Scientist: An arginine sits among aspartates on one helical face of our target, a phage integrase family protein from Pseudomonadota.

The target sequence is MRDAITVARRMGIISRSAQRNRRPTLDELDRLLAHFIDRRQRTPQAMPMHKVIVFALFSTRRQAEITRLTWDDFQKEHKRVLVRDMKHPGEKLGNDTWVDLPEEAIRIIDSMRKSKAEIFPYSPDAITANFTRACKLLGIEDLHFHDLRHEGISRLFERGWNIPHVAAVSGHRSWVSLKRYTHIRETGDKYANWPGLQLATGDT

The starting nanobody, numbered sequentially along its chain, is EVQLVESGGGLVQAGGSLGLSCSASGLTGRPFFMGWYRQAPGKQREFVARIFRTSREDYADTVKGRFTISRDNAKNTVYLQMNSLKPEDTAVYYCSSLYYNAPTYWGQGTLVTVSS

A model of the two together, with the target as the first chain:
């Protein structure tokens, strides 16, 4: 007799891996930003990964969502952006979903050059590959690009945001998926005096 | 106006040691990092070492264990101690400073030649 957990894993109904709780330190983020800024000095046409990292962190967006954002879908006056084809667990088709943008994320968008319809006209696979390679070169262990979403959501709860306000940013439809964060104590903003935000907006 | 001036370059035999320094003037605050880069003839400028505002140090793999970066905040000076030098370390060494609301500042460079 098959147990229900084994069958659910085979059908993809429950997670195949433990959820990740990895959060980057400010030191790790500083080193990543320095690495990618340095790379652009040598190769000016290289992807501005320092902006992508900081945007992912503050917007809580997944890399595939970031690369689908367009200038036409950005409503700065309403502090929101339309995320097209946003995927949710157990659904075949995504939905176009408006999400709120924290001010820090808006500052990154404002610093991007308007050269294409997309705000971040890059490949999601290229974003992941560049991030992983930089972590390997820097000796930063067990940090994945998607961990920036976990960090960004955790940060909003640390700032004292409630579930509805966090969900407006993260795009979660089911607040059950945010339950994992409800034990986070309100400790203030880890990033209040972090110079990396200003650094990420400083180049053109 | 931030100005960076390197010194300490010269000719040294393989296996030898050399210390570089970089004096900064015109700072309006502590930079995000200060660091050393080098450029050999016909090659791209490459990262050597940097020291962050937090005192974290990073090194290129090619110099780890041989080079040490340090800083004297009172003198606004950054040092690069280079030991066990190899001919492939021959390059113009540039001091660099990244201040979070300004472009990267660069010195004019100091030549290091390592003879076999």
């Amino acid at each position: 007799m098959r147990d229900a957990i084994t069958v659910a894993r085979r059908m993809g109904i429950i997670s195949r891996s433990a959820q990740r709780n990895r959060r980057p330190t400010l030191d790790e983020l500083d080193r990543l930003l320095a690495h990618f800024i340095d790379r652009r000095q040598r190769t000016p046409q290289a992807m501005p990964m320092h902006k992508v990292i900081v945007f992912a962190l503050f917007s809580t967006r997944r890399q595939a969502e970031i690369t689908r954002l367009t200038w036409d879908d950005f409503q700065k006056e309403h502090k929101r952006v339309l995320v097209r084809d946003m995927k949710h667990p157990g659904e075949k088709l995504g939905n176009d979903t408006w999400v709120d943008l924290p001010e820090e994320a808006i500052r990154i968008i404002d610093s991007m050059r308007k050269s294409k319809a997309e705000i971040f006209p890059y490949s999601p696979d290229a974003i992941t590959a560049n991030f992983t390679r930089a972590c390997k070169l820097l000796g930063i262990e067990d940090l994945h690009f998607h961990d920036l979403r976990h960090e960004g959501i955790s940060r909003l709860f640390e700032r004292g945001w409630n579930i509805p306000h966090v969900a407006a940013v993260s795009g979660h439809r089911s607040w059950v998926s945010l339950k994992r964060y409800t034990h986070i104590r309100e400790t203030g903003d880890k990033y209040a005096n972090w110079p990396g935000l200003q650094l990420a907006t400083g180049d053109t | 106006e931030v100005q960076l001036v390197e010194s300490g370059g010269g000719l040294v035999q393989a296996g030898g040691s050399l210390g570089l320094s970089c004096s900064a003037s015109g700072l309006t605050g502590r930079p995000f990092f200060m660091g050393w880069y080098r450029q050999a003839p016909g090659k791209q400028r490459e990262f050597v070492a940097r020291i962050f505002r937090t005192s974290r140090e990073d090194y290129a793999d090619t110099v780890k264990g041989r080079f040490t970066i340090s800083r004297d905040n009172a003198k606004n000076t950054v040092y690069l101690q280079m030991n066990s030098l190899k001919p492939e370390d021959t390059a113009v060494y540039y001091c660099s400073s990244l201040y979070y609301n300004a472009p990267t500042y660069w010195g004019q460079g100091t030549l290091v030649t390592v003879s076999s």

How does it meet that arginine?

Colleague: Binder Asp58 forms a salt bridge with it, target Arg31, while binder Arg50 pairs with target Asp38. The nanobody's third binding loop, CDR3, covers target Ile37, Pro195 and Leu199. Every structure and binding effect I describe is computed, not measured.

Scientist: With that as the current lead, binder Phe52 rests against target Asp30, Arg31 and Ala34, and Leu98 against target Ile37 and Leu199. What about Phe52 to His with Leu98 to Tyr?

Colleague: That design is far less likely to bind, by the model. It has no reliable placement, so contacts cannot explain the loss.

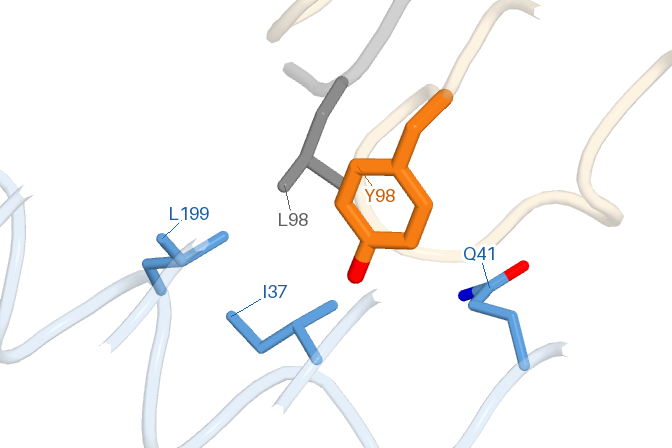
Leu98 to Tyr beside target Ile37, Gln41 and Leu199, with the old side chain gray, the new orange and the target blue. Here and below, any dashes link polar atoms that lie close in one sampled model; the text goes by what most predictions agree on, which may be fewer bonds.

Scientist: Suppose Leu98 to Tyr comes instead with Arg56 to Ala. Arg56 touches target Asp27 and the similarly charged Arg31.

Colleague: The pair is computed to be unfavorable. Tyr98 keeps leucine's partners, Ala56 touches target Asp27, and binder Thr54 gains a hydrogen bond to that aspartate. Tyrosine's bulk may outweigh any relief from charge repulsion.

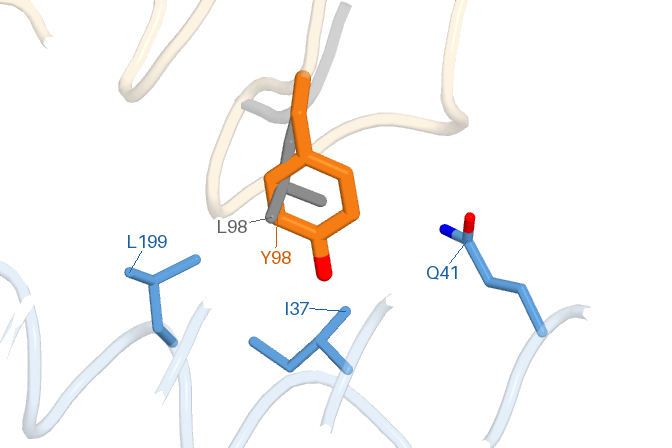
Leu98 to Tyr near target Ile37, Gln41 and Leu199.

Scientist: Binder Phe33 and Arg50 touch target Ala34, and Arg50 and Asp58 make the salt bridges. What of Phe33 to Gln, Arg50 to Glu and Asp58 to Glu?

Colleague: Together they are computed to be strongly unfavorable. No dependable complex emerges, perhaps partly because Glu50 would repel target Asp38.

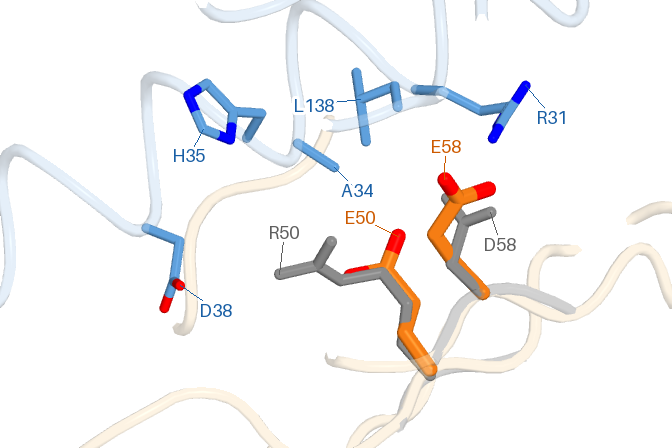
Arg50 to Glu and Asp58 to Glu, overlaid on the earlier pose near target Arg31, Ala34 and Asp38.

Scientist: And Arg56 to Glu, beside target Asp27 and Arg31, with Tyr100 to Leu? The tyrosine covers target Pro195, Gln198 and Leu199.

Colleague: By the model, binding is much less likely. The arrangement is uncertain, but Glu56 could repel target Asp27, and leucine lacks the ring's broad surface.

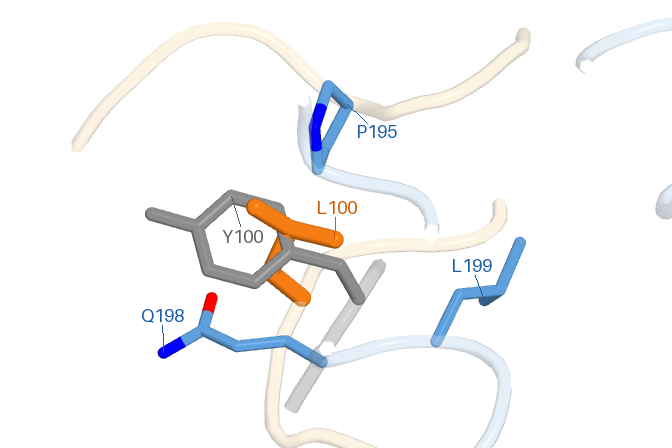
Tyr100 to Leu beside target Pro195, Gln198 and Leu199.

Scientist: What about Arg56 to Pro and Asp58 to Asn, both neighbors of target Arg31?

Colleague: That is computed to be very unfavorable, with no trustworthy docking. Asparagine cannot keep the salt bridge, and proline may strain the backbone.

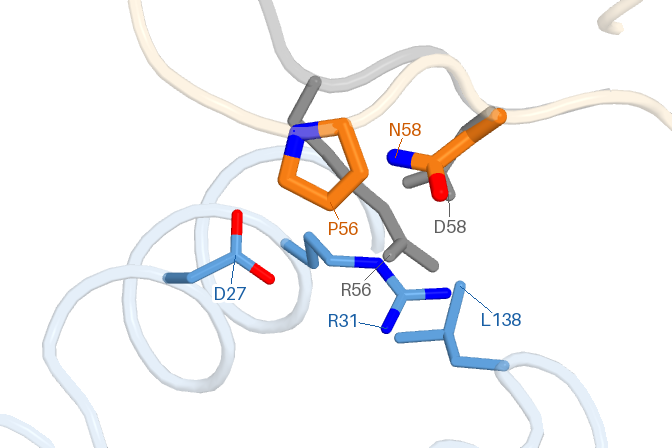
Arg56 to Pro and Asp58 to Asn, overlaid on the earlier pose near target Asp27 and Arg31.

Scientist: Take Arg56 to Ala again, with Tyr99 to Ser and Ala102 to Leu. Neither Tyr99 nor Ala102 steadily contacts the target.

Colleague: This design is more likely to bind, by the model, and becomes the current lead. Ala56 touches target Asp27, which again hydrogen-bonds to binder Thr54. Ser99 and Leu102 graze target Leu199, and Leu102 also brushes target Gly202. Removing a positive charge beside target Arg31 plausibly helps, though no replacement is isolated.

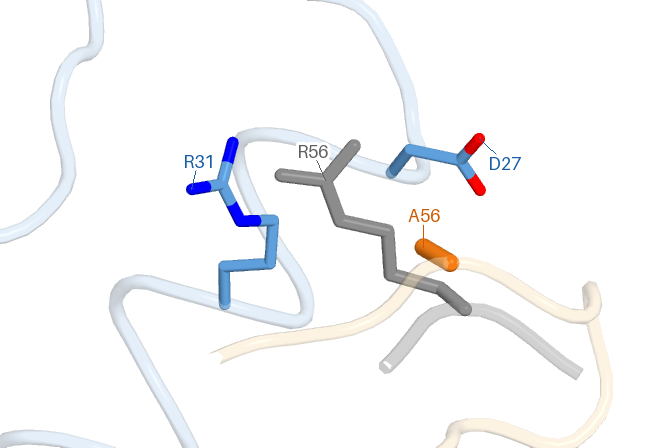
Arg56 to Ala beside target Asp27 and Arg31.

Scientist: From there, what do Phe52 to Tyr and Ser99 to Tyr do? Phe52 still meets target Asp30, Arg31 and Ala34, while Ser99 skims target Leu199.

Colleague: They are computed to be highly unfavorable. Both keep the same partners, so the contacts leave this unexplained.

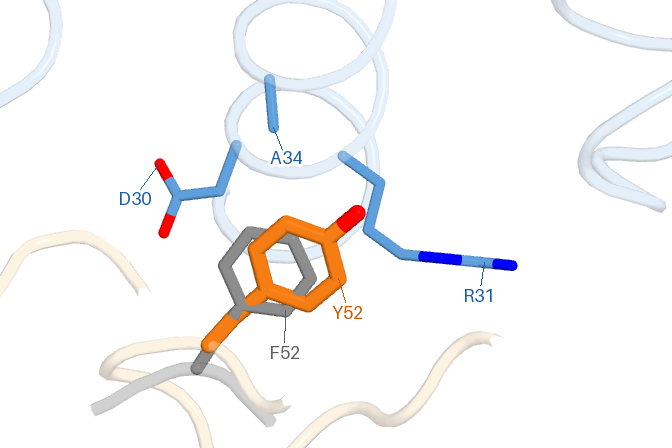
Phe52 to Tyr against target Asp30, Arg31 and Ala34.

Scientist: Consider Arg50 to Lys, Phe52 to Ile and Leu98 to His. Here Arg50 shares target Ala34 with Phe52, and Leu98 leans on target Leu199.

Colleague: The model makes binding far less likely and finds no convincing fit. Reshaping the helix contacts while making position 98 more polar may disrupt packing.

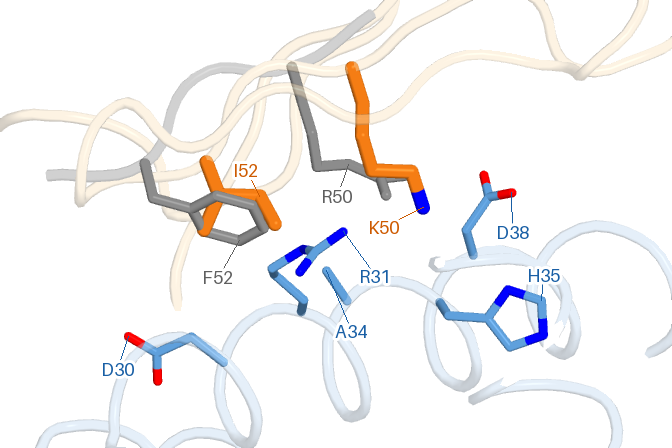
Phe52 to Ile and Arg50 to Lys near target Arg31, Ala34 and Asp38.

Scientist: Binder Asn101 hydrogen-bonds to target Gln198, and Thr104 to target Gln41. How about Asn101 to Ser and Thr104 to Asn?

Colleague: These are computed to be favorable, and both join the current lead. Asn104 keeps the bond, Ser101 brushes target Leu199, and binder Leu102 now rests on target Ile37. The loop may settle into better hydrophobic contact.

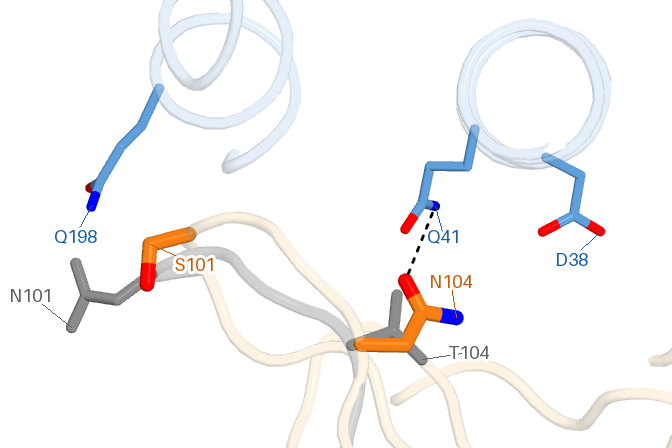
Asn101 to Ser and Thr104 to Asn near target Asp38, Gln41 and Gln198.

Scientist: What about Phe33 to Arg and Arg50 to Leu? Both touch target Ala34, and Arg50 pairs with target Asp38.

Colleague: Binding becomes much less likely, by the model, with no clear placement. Leucine cannot form that salt bridge, and Arg33 apparently doesn't compensate.

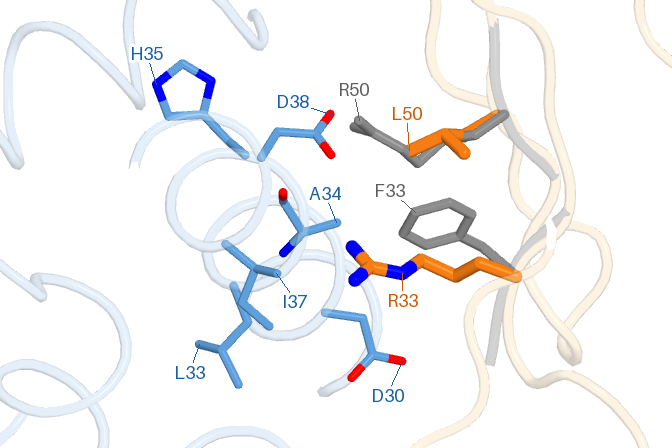
Phe33 to Arg and Arg50 to Leu, overlaid on the earlier pose near target Ala34 and Asp38.

Scientist: And Phe52 to Thr with Thr54 to Asn, changing the ring on the target helix and the hydrogen bond partner of target Asp27?

Colleague: They are computed to be sharply unfavorable. Thr52 makes no lasting contact, Asn54 only grazes target Asp27 and Asp30, and binder Leu102 leaves target Ile37. Threonine is probably too short to fill position 52.

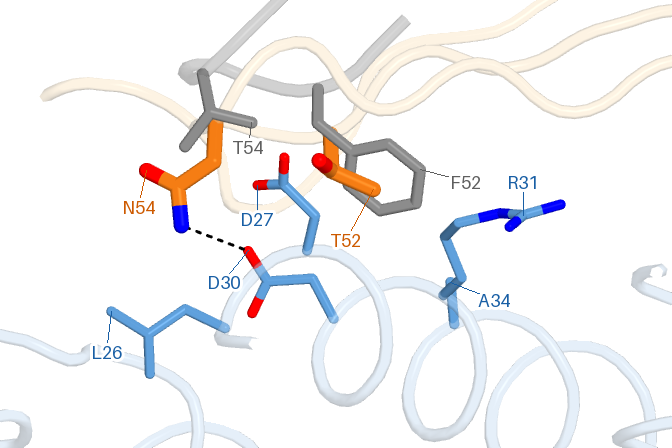
Phe52 to Thr and Thr54 to Asn near target Asp27, Asp30, Arg31 and Ala34.

Scientist: Leu98 lies against target Ile37 and Leu199. Tyr100 touches target Pro195 and Gln198, with a backbone hydrogen bond to the latter. What of Leu98 to Phe and Tyr100 to Asp?

Colleague: That design is less likely to bind, by the model. Phe98 adds target Thr204, and binder Ser101 and Leu102 gain contacts, but Asp100 only skims the target and binder Thr54 loses its hydrogen bond. Those losses may outweigh the gains.

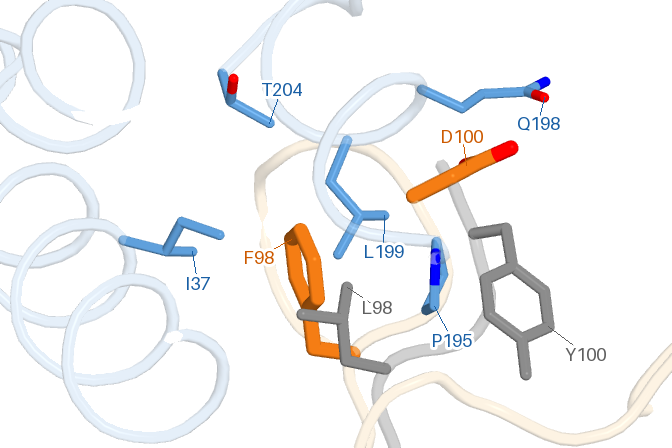
Leu98 to Phe and Tyr100 to Asp near target Ile37, Pro195, Gln198 and Leu199.

Scientist: Binder Arg30 has no steady contact, whereas Phe52 lies on the target helix. What follows from Arg30 to Thr and Phe52 to Leu?

Colleague: The pair is computed to be roughly neutral, so the current lead stays. Thr30 remains unengaged, and Leu52 holds target Asp30 and Arg31. Binder Phe32 picks up target Ala34 and binder Arg53 forms a salt bridge with target Asp30, perhaps offsetting lost CDR3 packing.

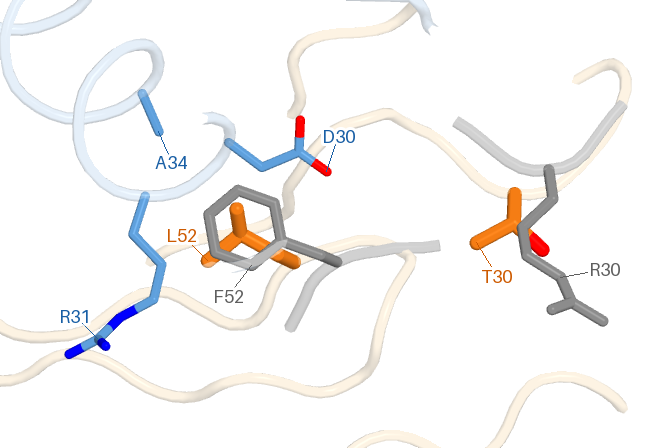
Arg30 to Thr and Phe52 to Leu, shown with target Asp30, Arg31 and Ala34.

Scientist: How about Phe33 to Leu, over target Ala34, with Thr54 to Ile, at target Asp27?

Colleague: By the model, it is far less likely to bind. No reliable complex appears. Isoleucine lacks threonine's hydrogen-bonding hydroxyl, though losing the ring could matter too.

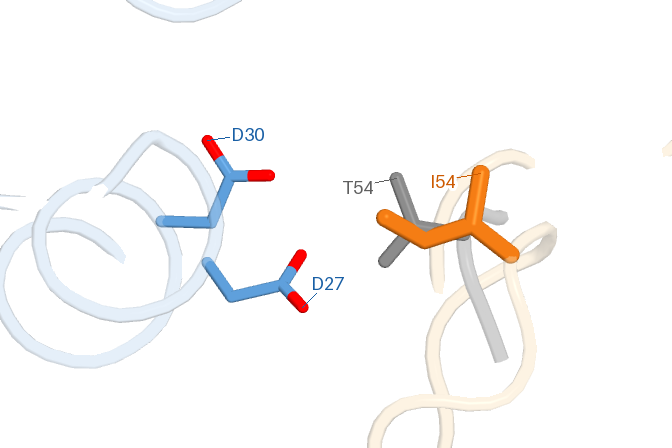
Thr54 to Ile, overlaid on the earlier pose near target Asp27 and Asp30.

Scientist: Ala56 touches target Asp27, and Asn104 hydrogen-bonds to target Gln41. What about Ala56 to Tyr and Asn104 to Gln?

Colleague: Binding is about as likely, by the model, and neither is kept. Tyr56 also reaches target Arg31, and Gln104 keeps the bond while adding packing. Binder Leu102 loses target Ile37, possibly cancelling those gains.

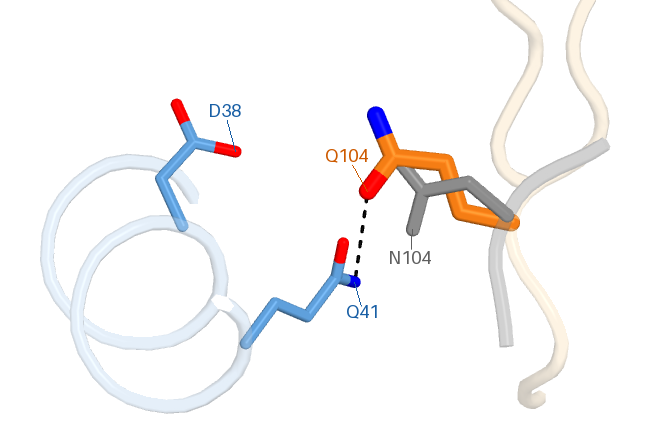
Asn104 to Gln beside target Asp38 and Gln41.

Scientist: And Phe52 to Asn with Thr54 to Glu, where the old residues meet target Asp27, Asp30, Arg31 and Ala34?

Colleague: Those are computed to be very unfavorable, leaving the placement uncertain. Glutamate would presumably repel the aspartates, and asparagine offers little hydrophobic surface.

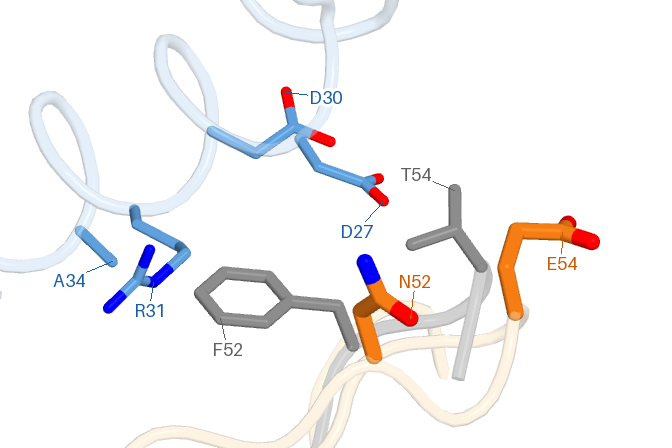
Phe52 to Asn and Thr54 to Glu, overlaid on the earlier pose near target Asp27, Asp30, Arg31 and Ala34.

Scientist: Ser99 brushes target Leu199, and Asn104 holds target Gln41. What do Ser99 to Ile and Asn104 to Ser give?

Colleague: A design less likely to bind, by the model. Ser104 still hydrogen-bonds to target Gln41 and Ile99 makes only glancing contact, but binder Tyr100 loses its packing against target Pro195 and Gln198. The loop may have shifted.

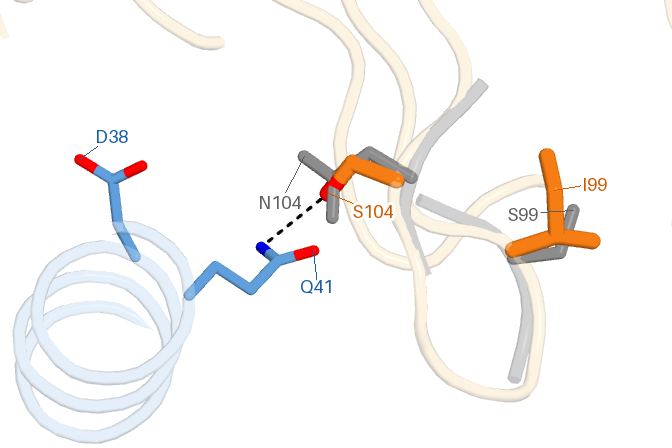
Ser99 to Ile and Asn104 to Ser, shown with target Asp38 and Gln41.

Scientist: Which design comes out best overall?

Colleague: The one carrying Arg56 to Ala, Tyr99 to Ser, Asn101 to Ser, Ala102 to Leu and Thr104 to Asn. By the model, it is far more likely to bind than the start, and its interface is confidently predicted.

Its sequence is EVQLVESGGGLVQAGGSLGLSCSASGLTGRPFFMGWYRQAPGKQREFVARIFRTSAEDYADTVKGRFTISRDNAKNTVYLQMNSLKPEDTAVYYCSSLSYSLPNYWGQGTLVTVSS

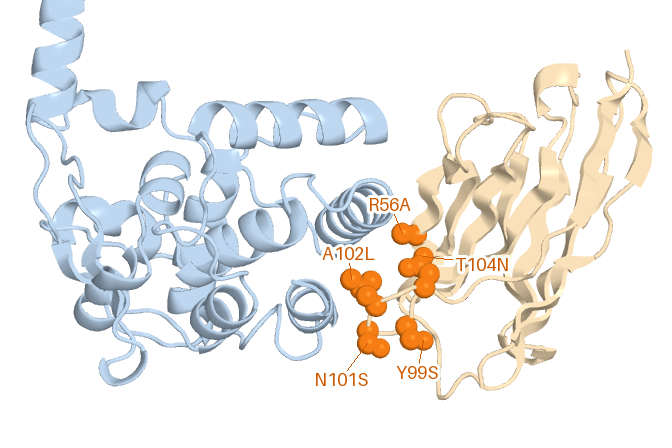
The final complex, with the target pale blue, the binder pale orange and side chains differing from the start as orange spheres.

Scientist: So what does this target want from a binder?

Colleague: Along the charged helix, the predictions favor complementary partners: binder Arg50 and Tyr37 for target Asp38, Asp58 for target Arg31, Thr54's hydroxyl for target Asp27, and an amide at 104 for target Gln41. They also favor an uncharged residue at binder position 56.

For packing, they favor binder Phe33 and Phe52 over target Ala34, with leucine tolerated at 52. Binder Phe32, Leu98, Tyr100 and Leu102 cover the hydrophobic patch formed by target Ile37, Pro195 and Leu199.

They disfavor designs that remove the salt bridges, put acids beside the target's aspartates, make position 52 polar, place a ring at 98 or give up Tyr100. Because the replacements come in groups, each single-position preference remains an inference.